# Shaping a minibinder for tetrahydrodipicolinate N-acetyltransferase

The target is 2,3,4,5-tetrahydropyridine-2,6-dicarboxylate N-acetyltransferase, an enzyme of bacterial lysine biosynthesis. The binding site spans a helix and the strands and loops beside it.

Target sequence: MTIYSLDGHTPQLADDTWVAPDANLIGQVILEEGASVWFGATLRGDNEPITIGRGSNVQENCVMHTDMGYPLTVGENCTIGHKVMLHGCTLGNNTLIGMGATILNGAKIGNNCLIGAGALVTEGKEIPDGSLVMGAPGKVVRQLDDKALEAVTYGAVHYQENMRRYRDGLKEV

Starting binder, 78 residues: GKKIRVYFNSDGLKIIVEADEDDDDDLTVTVYFDKDNDGDFKEINAMHFKGKFTEDEMRSLLAFARMVFDDNIPYLRR

The two are predicted to dock like this:
Amino acid sequence: MTIYSLDGHTPQLADDTWVAPDANLIGQVILEEGASVWFGATLRGDNEPITIGRGSNVQENCVMHTDMGYPLTVGENCTIGHKVMLHGCTLGNNTLIGMGATILNGAKIGNNCLIGAGALVTEGKEIPDGSLVMGAPGKVVRQLDDKALEAVTYGAVHYQENMRRYRDGLKEV
Amino acid sequence: GKKIRVYFNSDGLKIIVEADEDDDDDLTVTVYFDKDNDGDFKEINAMHFKGKFTEDEMRSLLAFARMVFDDNIPYLRR
């Protein structure tokens, strides 16, 4: 198991969660009901807490860390794509962070957002609800329509089912 | 105007990102799926975005759609 206590703090996993065998959770990490953390991810909650909201997925090789004064909060039904770097930021609900993106201290991403693959959201930036963000440095380029939001929701719901498939059926050989 | 298109096609899933180079109001991301593997592709999602897009921005939208739909093929076939 790759779940570690530090300084008297132990990660708190709610019901119906899953953490991949080689993911690393350290200290003040909270997984709410239905949340999942996938292979190779590292959530290091040794300064401020890291909270992964209900039904959110943290995909392969994501890295999460906090500085003092910068807690990390991921809202409900979020998708944190492969190899994403989150550092001391706040994400609203039903938001998708595209693979390889980086979100820095104090950034606040609203609800129903799509952060494009490889985008960089710099310190303290505030991204309004429903935004499509692209580039490094990231810019709000559009508002999402209902069908794009439907796709984001579909992805999160599937990962909730897929983590149960893995939790119940994954076997080392 | 000249149409610009990038696409992904694999495993019965087809995703087309398409814009008219001269028209700011008509970027689409359309997702088609051949659920029964019989060559009959059905539209399962169609997203619309306004404004100018570079080809790289269109490829970023393609990456998003692939992450959502291509990763979920087993779920789409149930």
């Amino acid at each position: 198991m790759t779940i570690y206590s530090l300084d008297g703090h132990t990660p708190q996993l709610a019901d119906d969660t899953w953490v991949a065998p080689d993911a690393n959770l350290i200290g003040q990490v909270i997984l709410e009901e239905g949340a999942s953390v996938w292979f190779g991810a590292t959530l290091r909650g040794d300064n401020e807490p890291i909270t992964i909201g209900r039904g959110s997925n943290v995909q392969e090789n994501c890295v999460m860390h906090t500085d003092m004064g910068y807690p990390l909060t991921v809202g409900e039904n979020c998708t944190i794509g492969h190899k994403v770097m989150l550092h001391g930021c706040t994400l609203g609900n039903n938001t998708l962070i595209g693979m390889g993106a980086t979100i820095l201290n104090g950034a606040k991403i609203g609800n129903n957002c799509l952060i494009g693959a490889g985008a960089l959201v710099t310190e303290g930036k505030e991204i309004p609800d429903g935004s499509l963000v692209m580039g490094a440095p990231g810019k709000v380029v559009r508002q999402l329509d209902d069908k794009a939001l439907e796709a984001v929701t579909y992805g999160a719901v599937h990962y909730q089912e897929n983590m149960r498939r893995y939790r119940d059926g994954l076997k080392e050989v | 105007g000249k149409k610009i298109r990038v696409y992904f096609n694999s495993d019965g899933l087809k995703i087309i990102v398409e814009a008219d180079e001269d028209d700011d109001d008509d970027l689409t991301v359309t997702v088609y799926f051949d659920k029964d593997n019989d060559g009959d592709f059905k539209e399962i999602n169609a997203m619309h975005f306004k404004g100018k897009f570079t080809e790289d921005e269109m490829r970023s939208l393609l990456a998003f759609a692939r992450m959502v739909f291509d990763d979920n093929i087993p779920y789409l076939r149930r």

The binder meets the target with its fourth strand, the following loop and a helix. All structures and binding changes here come from a computer model judging predicted interfaces, not from measurement. Each mutant is made from, and compared with, the best design so far, called the working design.

## The binder's helix and the loop before it

What does S60Y, in the binder's helix, do? Computed binding goes down sharply. Ser60 only grazes the target's Gly116, Ala117 and Met134, and with tyrosine the model cannot place the binder reliably. The ring probably needs more room than this spot offers.

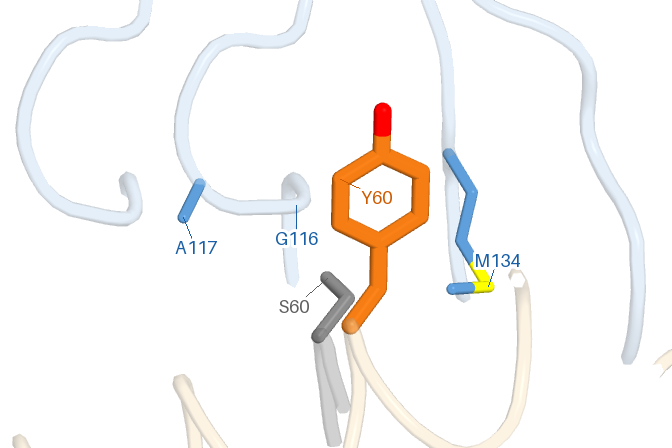
S60Y beside the target's Gly116, Ala117 and Met134, with the old side chain gray, the new one orange and target residues blue. Here and below, any dashes link polar atoms that lie close in one sampled model; the text goes by what most predictions agree on, which may be fewer bonds.

How does the smaller replacement S60D fare? It too is a far poorer predicted binder, with no dependable pose. Size alone seems an unlikely cause, since aspartate also brings a charge to nonpolar surroundings. A small, neutral residue appears to suit the position, and Ser60 stays.

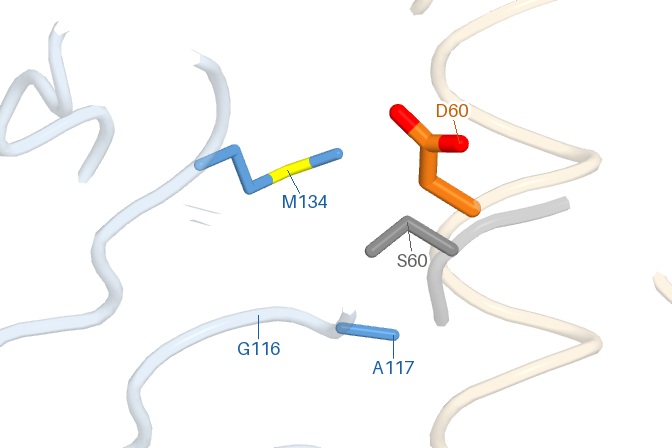
S60D with the target's Gly116, Ala117 and Met134.

What follows from F64E, a turn further along? This mutant is predicted to bind more weakly. Phe64 rests against the target's Leu96, Leu114 and Val152. Glutamate keeps Leu114, reaches Gly116 and hydrogen-bonds to the backbone of Ala117, but leaves Leu96 and Val152. The new bond apparently cannot repay the lost hydrophobic contact.

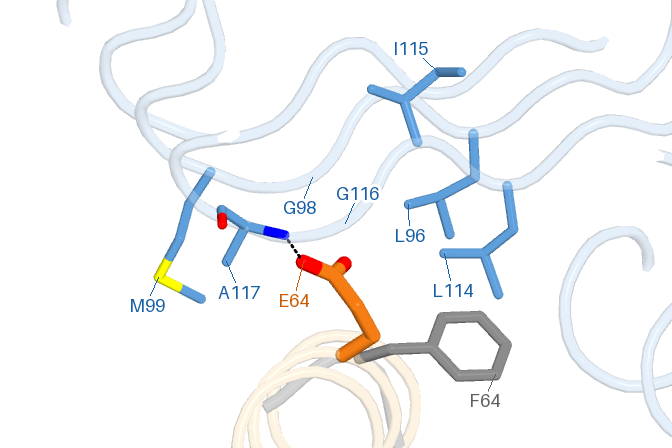
F64E among target residues including Leu96, Leu114, Gly116 and Ala117.

Does E57Q, early in the helix, make a difference? Computed binding is essentially unchanged, and Glu57 stays. Both side chains lie against the target's Met134, which suggests that the contact does not depend on charge.

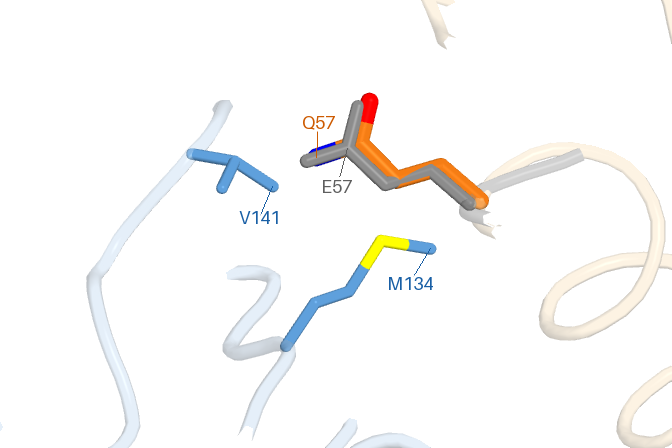
E57Q near the target's Met134 and Val141.

What about F53I, in the loop? The calculation strongly disfavors it. Phe53 leans on the target's Arg142, and with isoleucine no trustworthy complex emerges. A flat aromatic ring may suit arginine in a way that a branched aliphatic chain cannot.

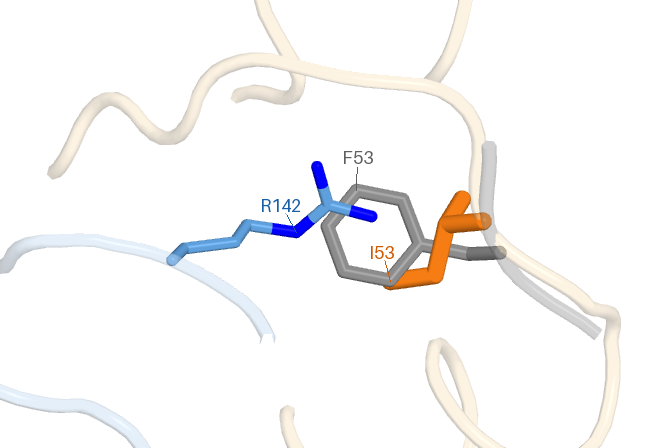
F53I next to the target's Arg142.

## Along the helix and its neighboring strand

How do N45L in the strand and L61F and L76D in the helix work together? The mutant ranks far lower. Originally, Asn45 hydrogen-bonds to the backbone of the target's Lys147, Leu61 touches the target's Leu132 and Met134, and Leu76 meets its Tyr154. Afterward the pose is too uncertain to read. A lost bond, extra bulk or a misplaced charge could each contribute, but their effects cannot be separated.

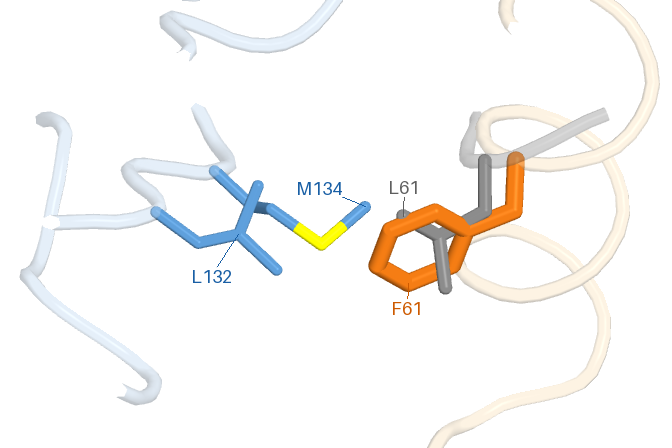
L61F with the target's Leu132 and Met134.

What happens with Y75K, late in the helix? It ranks about level with the working design and is not kept. Tyr75 lies along the target's Tyr154, His158 and Glu161. Lysine trades that contact for a salt bridge to Glu161, while the binder's Asp71 gains a hydrogen bond to the target's Tyr159. Gains and losses seem to cancel.

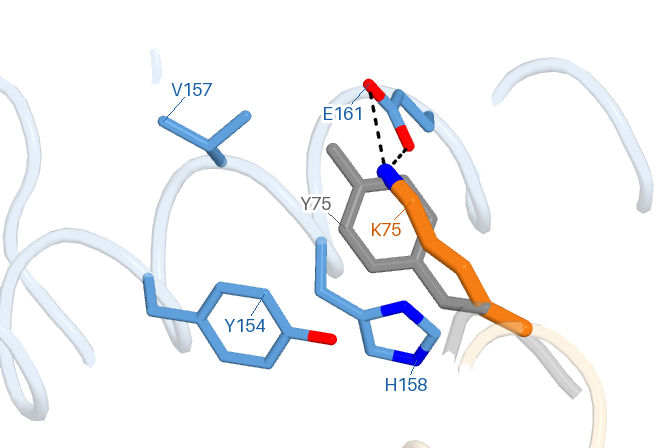
Y75K near the target's Tyr154, Val157, His158 and Glu161.

And if N9E, in the first strand, is combined with M67Q and Y75A? Computed binding falls steeply, and the binder's placement becomes unreliable. Asn9 has no lasting target contact, whereas Met67 touches the target's Gly81, Leu96 and Met99, and Tyr75 lines the target's helix. Altering both contact points may be too much, though no one replacement can be blamed.

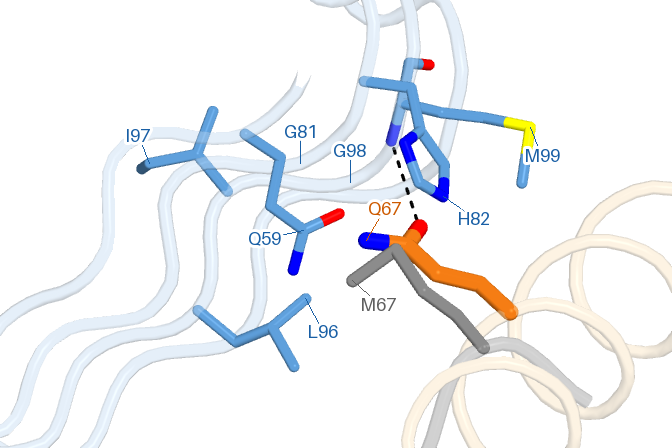
M67Q among target residues including Gln59, Gly81, Leu96 and Met99.

What does M67H do by itself? It is predicted to bind more tightly and becomes the working design. Histidine retains methionine's contact with the target's Met99 and adds a hydrogen bond to its Gln59, so a ring with polar nitrogens seems to suit this mixed surface. The binder's Ser60, Phe64 and Asp71 also gain contacts with the target's Met134, Ala151 and Tyr159, respectively.

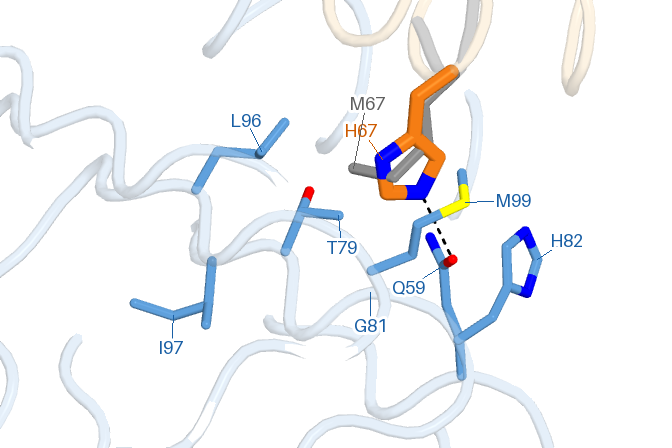
M67H among target residues including Gln59, Gly81, His82 and Met99.

Where does P74Y, in the helix, lead? Computed binding goes up, and Tyr74 joins His67 in the working design. Pro74 makes no steady target contact, but tyrosine reaches the target's Arg165. The added surface probably helps, and removing a proline may also steady the helix.

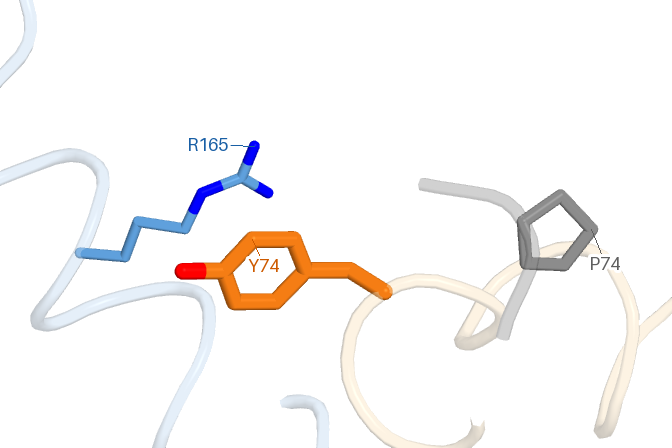
P74Y by the target's Arg165, with the old binder laid onto the new pose.

## The strand and the helix face

What comes of A63W, in mid-helix? This is a much poorer predicted binder, so it is set aside. Ala63 has no persistent contact with the target, and with tryptophan the model finds no convincing arrangement. The large ring may be hard to accommodate in this version of the binder, though the contacts give no explanation.

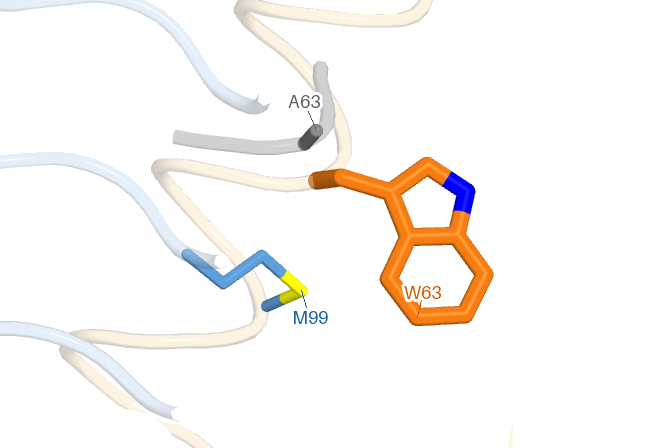
A63W near the target's Met99.

How does the strand respond to N45H? The calculation shows no real preference, and Asn45 remains. Both residues touch the target's Lys147 and hydrogen-bond to its backbone, so histidine appears to do the same job.

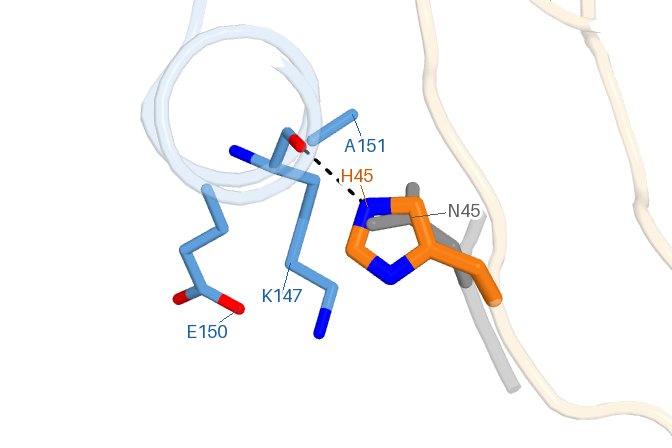
N45H with the target's Lys147, Glu150 and Ala151.

What about A46E, next door? It ranks lower. Ala46 brushes the target's Asp145 and Lys147, while glutamate keeps only a faint contact with Lys147 and forms no salt bridge. Such light contacts do not account for the drop.

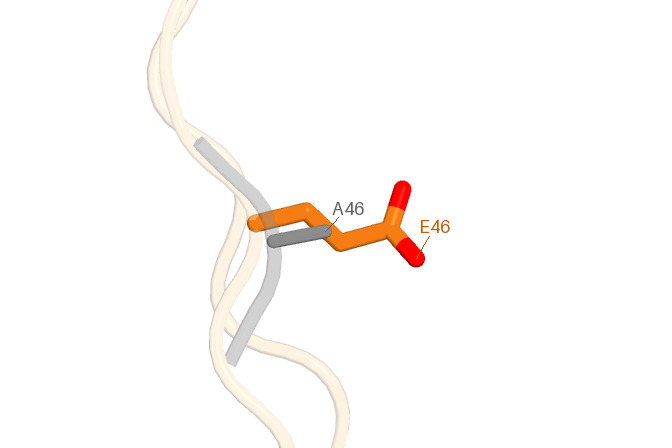
A46E, with no target residue close enough to be drawn.

What happens when N45H, A63W and Y75A arrive together? The calculation favors this mutant, and all three replacements enter the working design. His45 preserves the bond to the target's Lys147, and Trp63 now settles against its Met99. Tyr75 had been touching the target's His158, Glu161 and Asn162, with hydrogen bonds to the backbone of the latter two, whereas Ala75 touches only His158. The binder's Tyr74 now meets Glu161 and bonds to the backbone of His158 and Asn162. Meanwhile, the binder's Leu61 and Leu76 lose contact with the target's Leu132 and Tyr154, respectively.

Shrinking residue 75 may let Tyr74 move in and the helix shift enough to seat tryptophan. That is an inference, and the credit belongs to the combination: alone, N45H makes little difference and A63W is strongly disfavored.

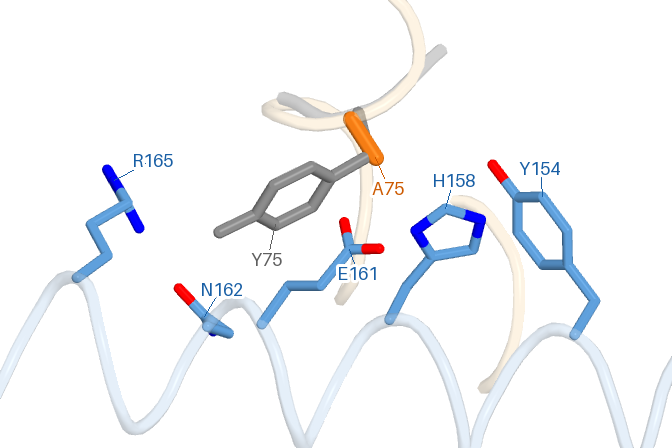
Y75A with the target's Tyr154, His158, Glu161, Asn162 and Arg165.

How does F49R, in the strand, turn out? It is predicted to bind far more weakly and is dropped. Phe49 by now sits against the target's Arg142 and Ala148, and the mutant has no credible pose. Arginine plausibly both removes a hydrophobic anchor and puts like charges side by side.

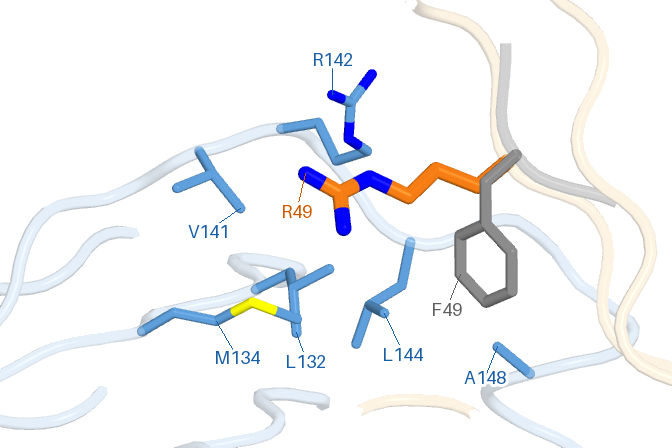
F49R laid onto the earlier pose, among target residues including Leu132, Arg142, Leu144 and Ala148.

What is the effect of V68R, in the helix? Computed binding goes down, so Val68 stays. Valine nestles against the target's Ala151 and Tyr154. Arginine keeps both, reaches Gly155, and hydrogen-bonds to His158 and the Ala151 backbone. The binder's His45 and Leu61 gain contacts too, but its Phe64 and Phe69 lose the target's Ala151, and its His67 loses the target's Gly81. The long side chain seems to buy its bonds by unsettling its neighbors.

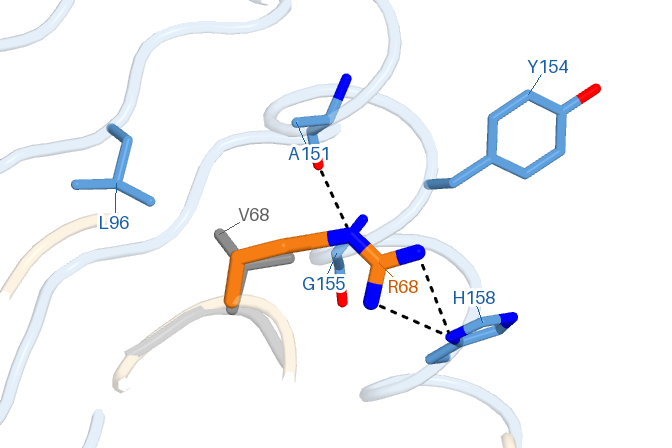
V68R with the target's Leu96, Ala151, Tyr154, Gly155 and His158.

## What the target asks of a binder

The best design carries N45H, A63W, M67H, P74Y and Y75A. It ranks far higher than the start, and its predicted interface is confident.

Final sequence: GKKIRVYFNSDGLKIIVEADEDDDDDLTVTVYFDKDNDGDFKEIHAMHFKGKFTEDEMRSLLWFARHVFDDNIYALRR

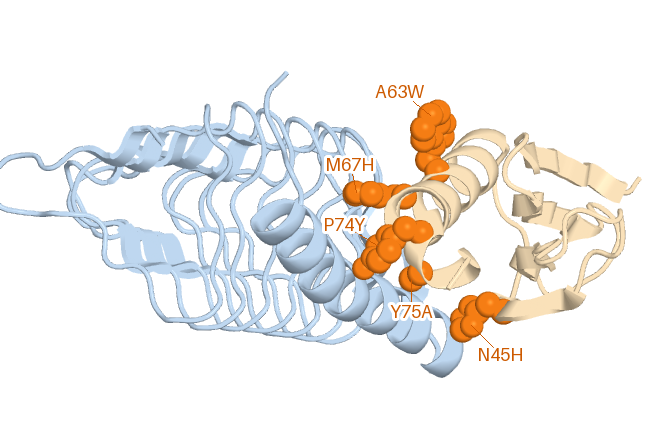
The final complex, with the target pale blue, the binder pale orange and side chains that differ from the start as orange spheres.

The predictions favor a hydrophobic center, with the binder's Phe64 against the target's Leu96, Leu114, Ala151 and Val152, and a compact Val68 beside it. They also favor the aromatic Phe49 and Phe53 around the target's Arg142, which the binder's Lys50 and Lys52 hold through backbone hydrogen bonds.

Around that center, the model prefers histidine at binder position 67, bonding to the target's Gln59, and tyrosine at 74, reaching its Arg165. Trp63 is favored only in the company of His45 and Ala75. Position 45 accepts asparagine or histidine, and 57 accepts glutamate or glutamine.

The calculation argues against bulk or negative charge at binder position 60, isoleucine at 53, glutamate at 46 or 64, and arginine at 49 or 68. On this target, it does not reward new hydrogen bonds that come at the cost of the hydrophobic center.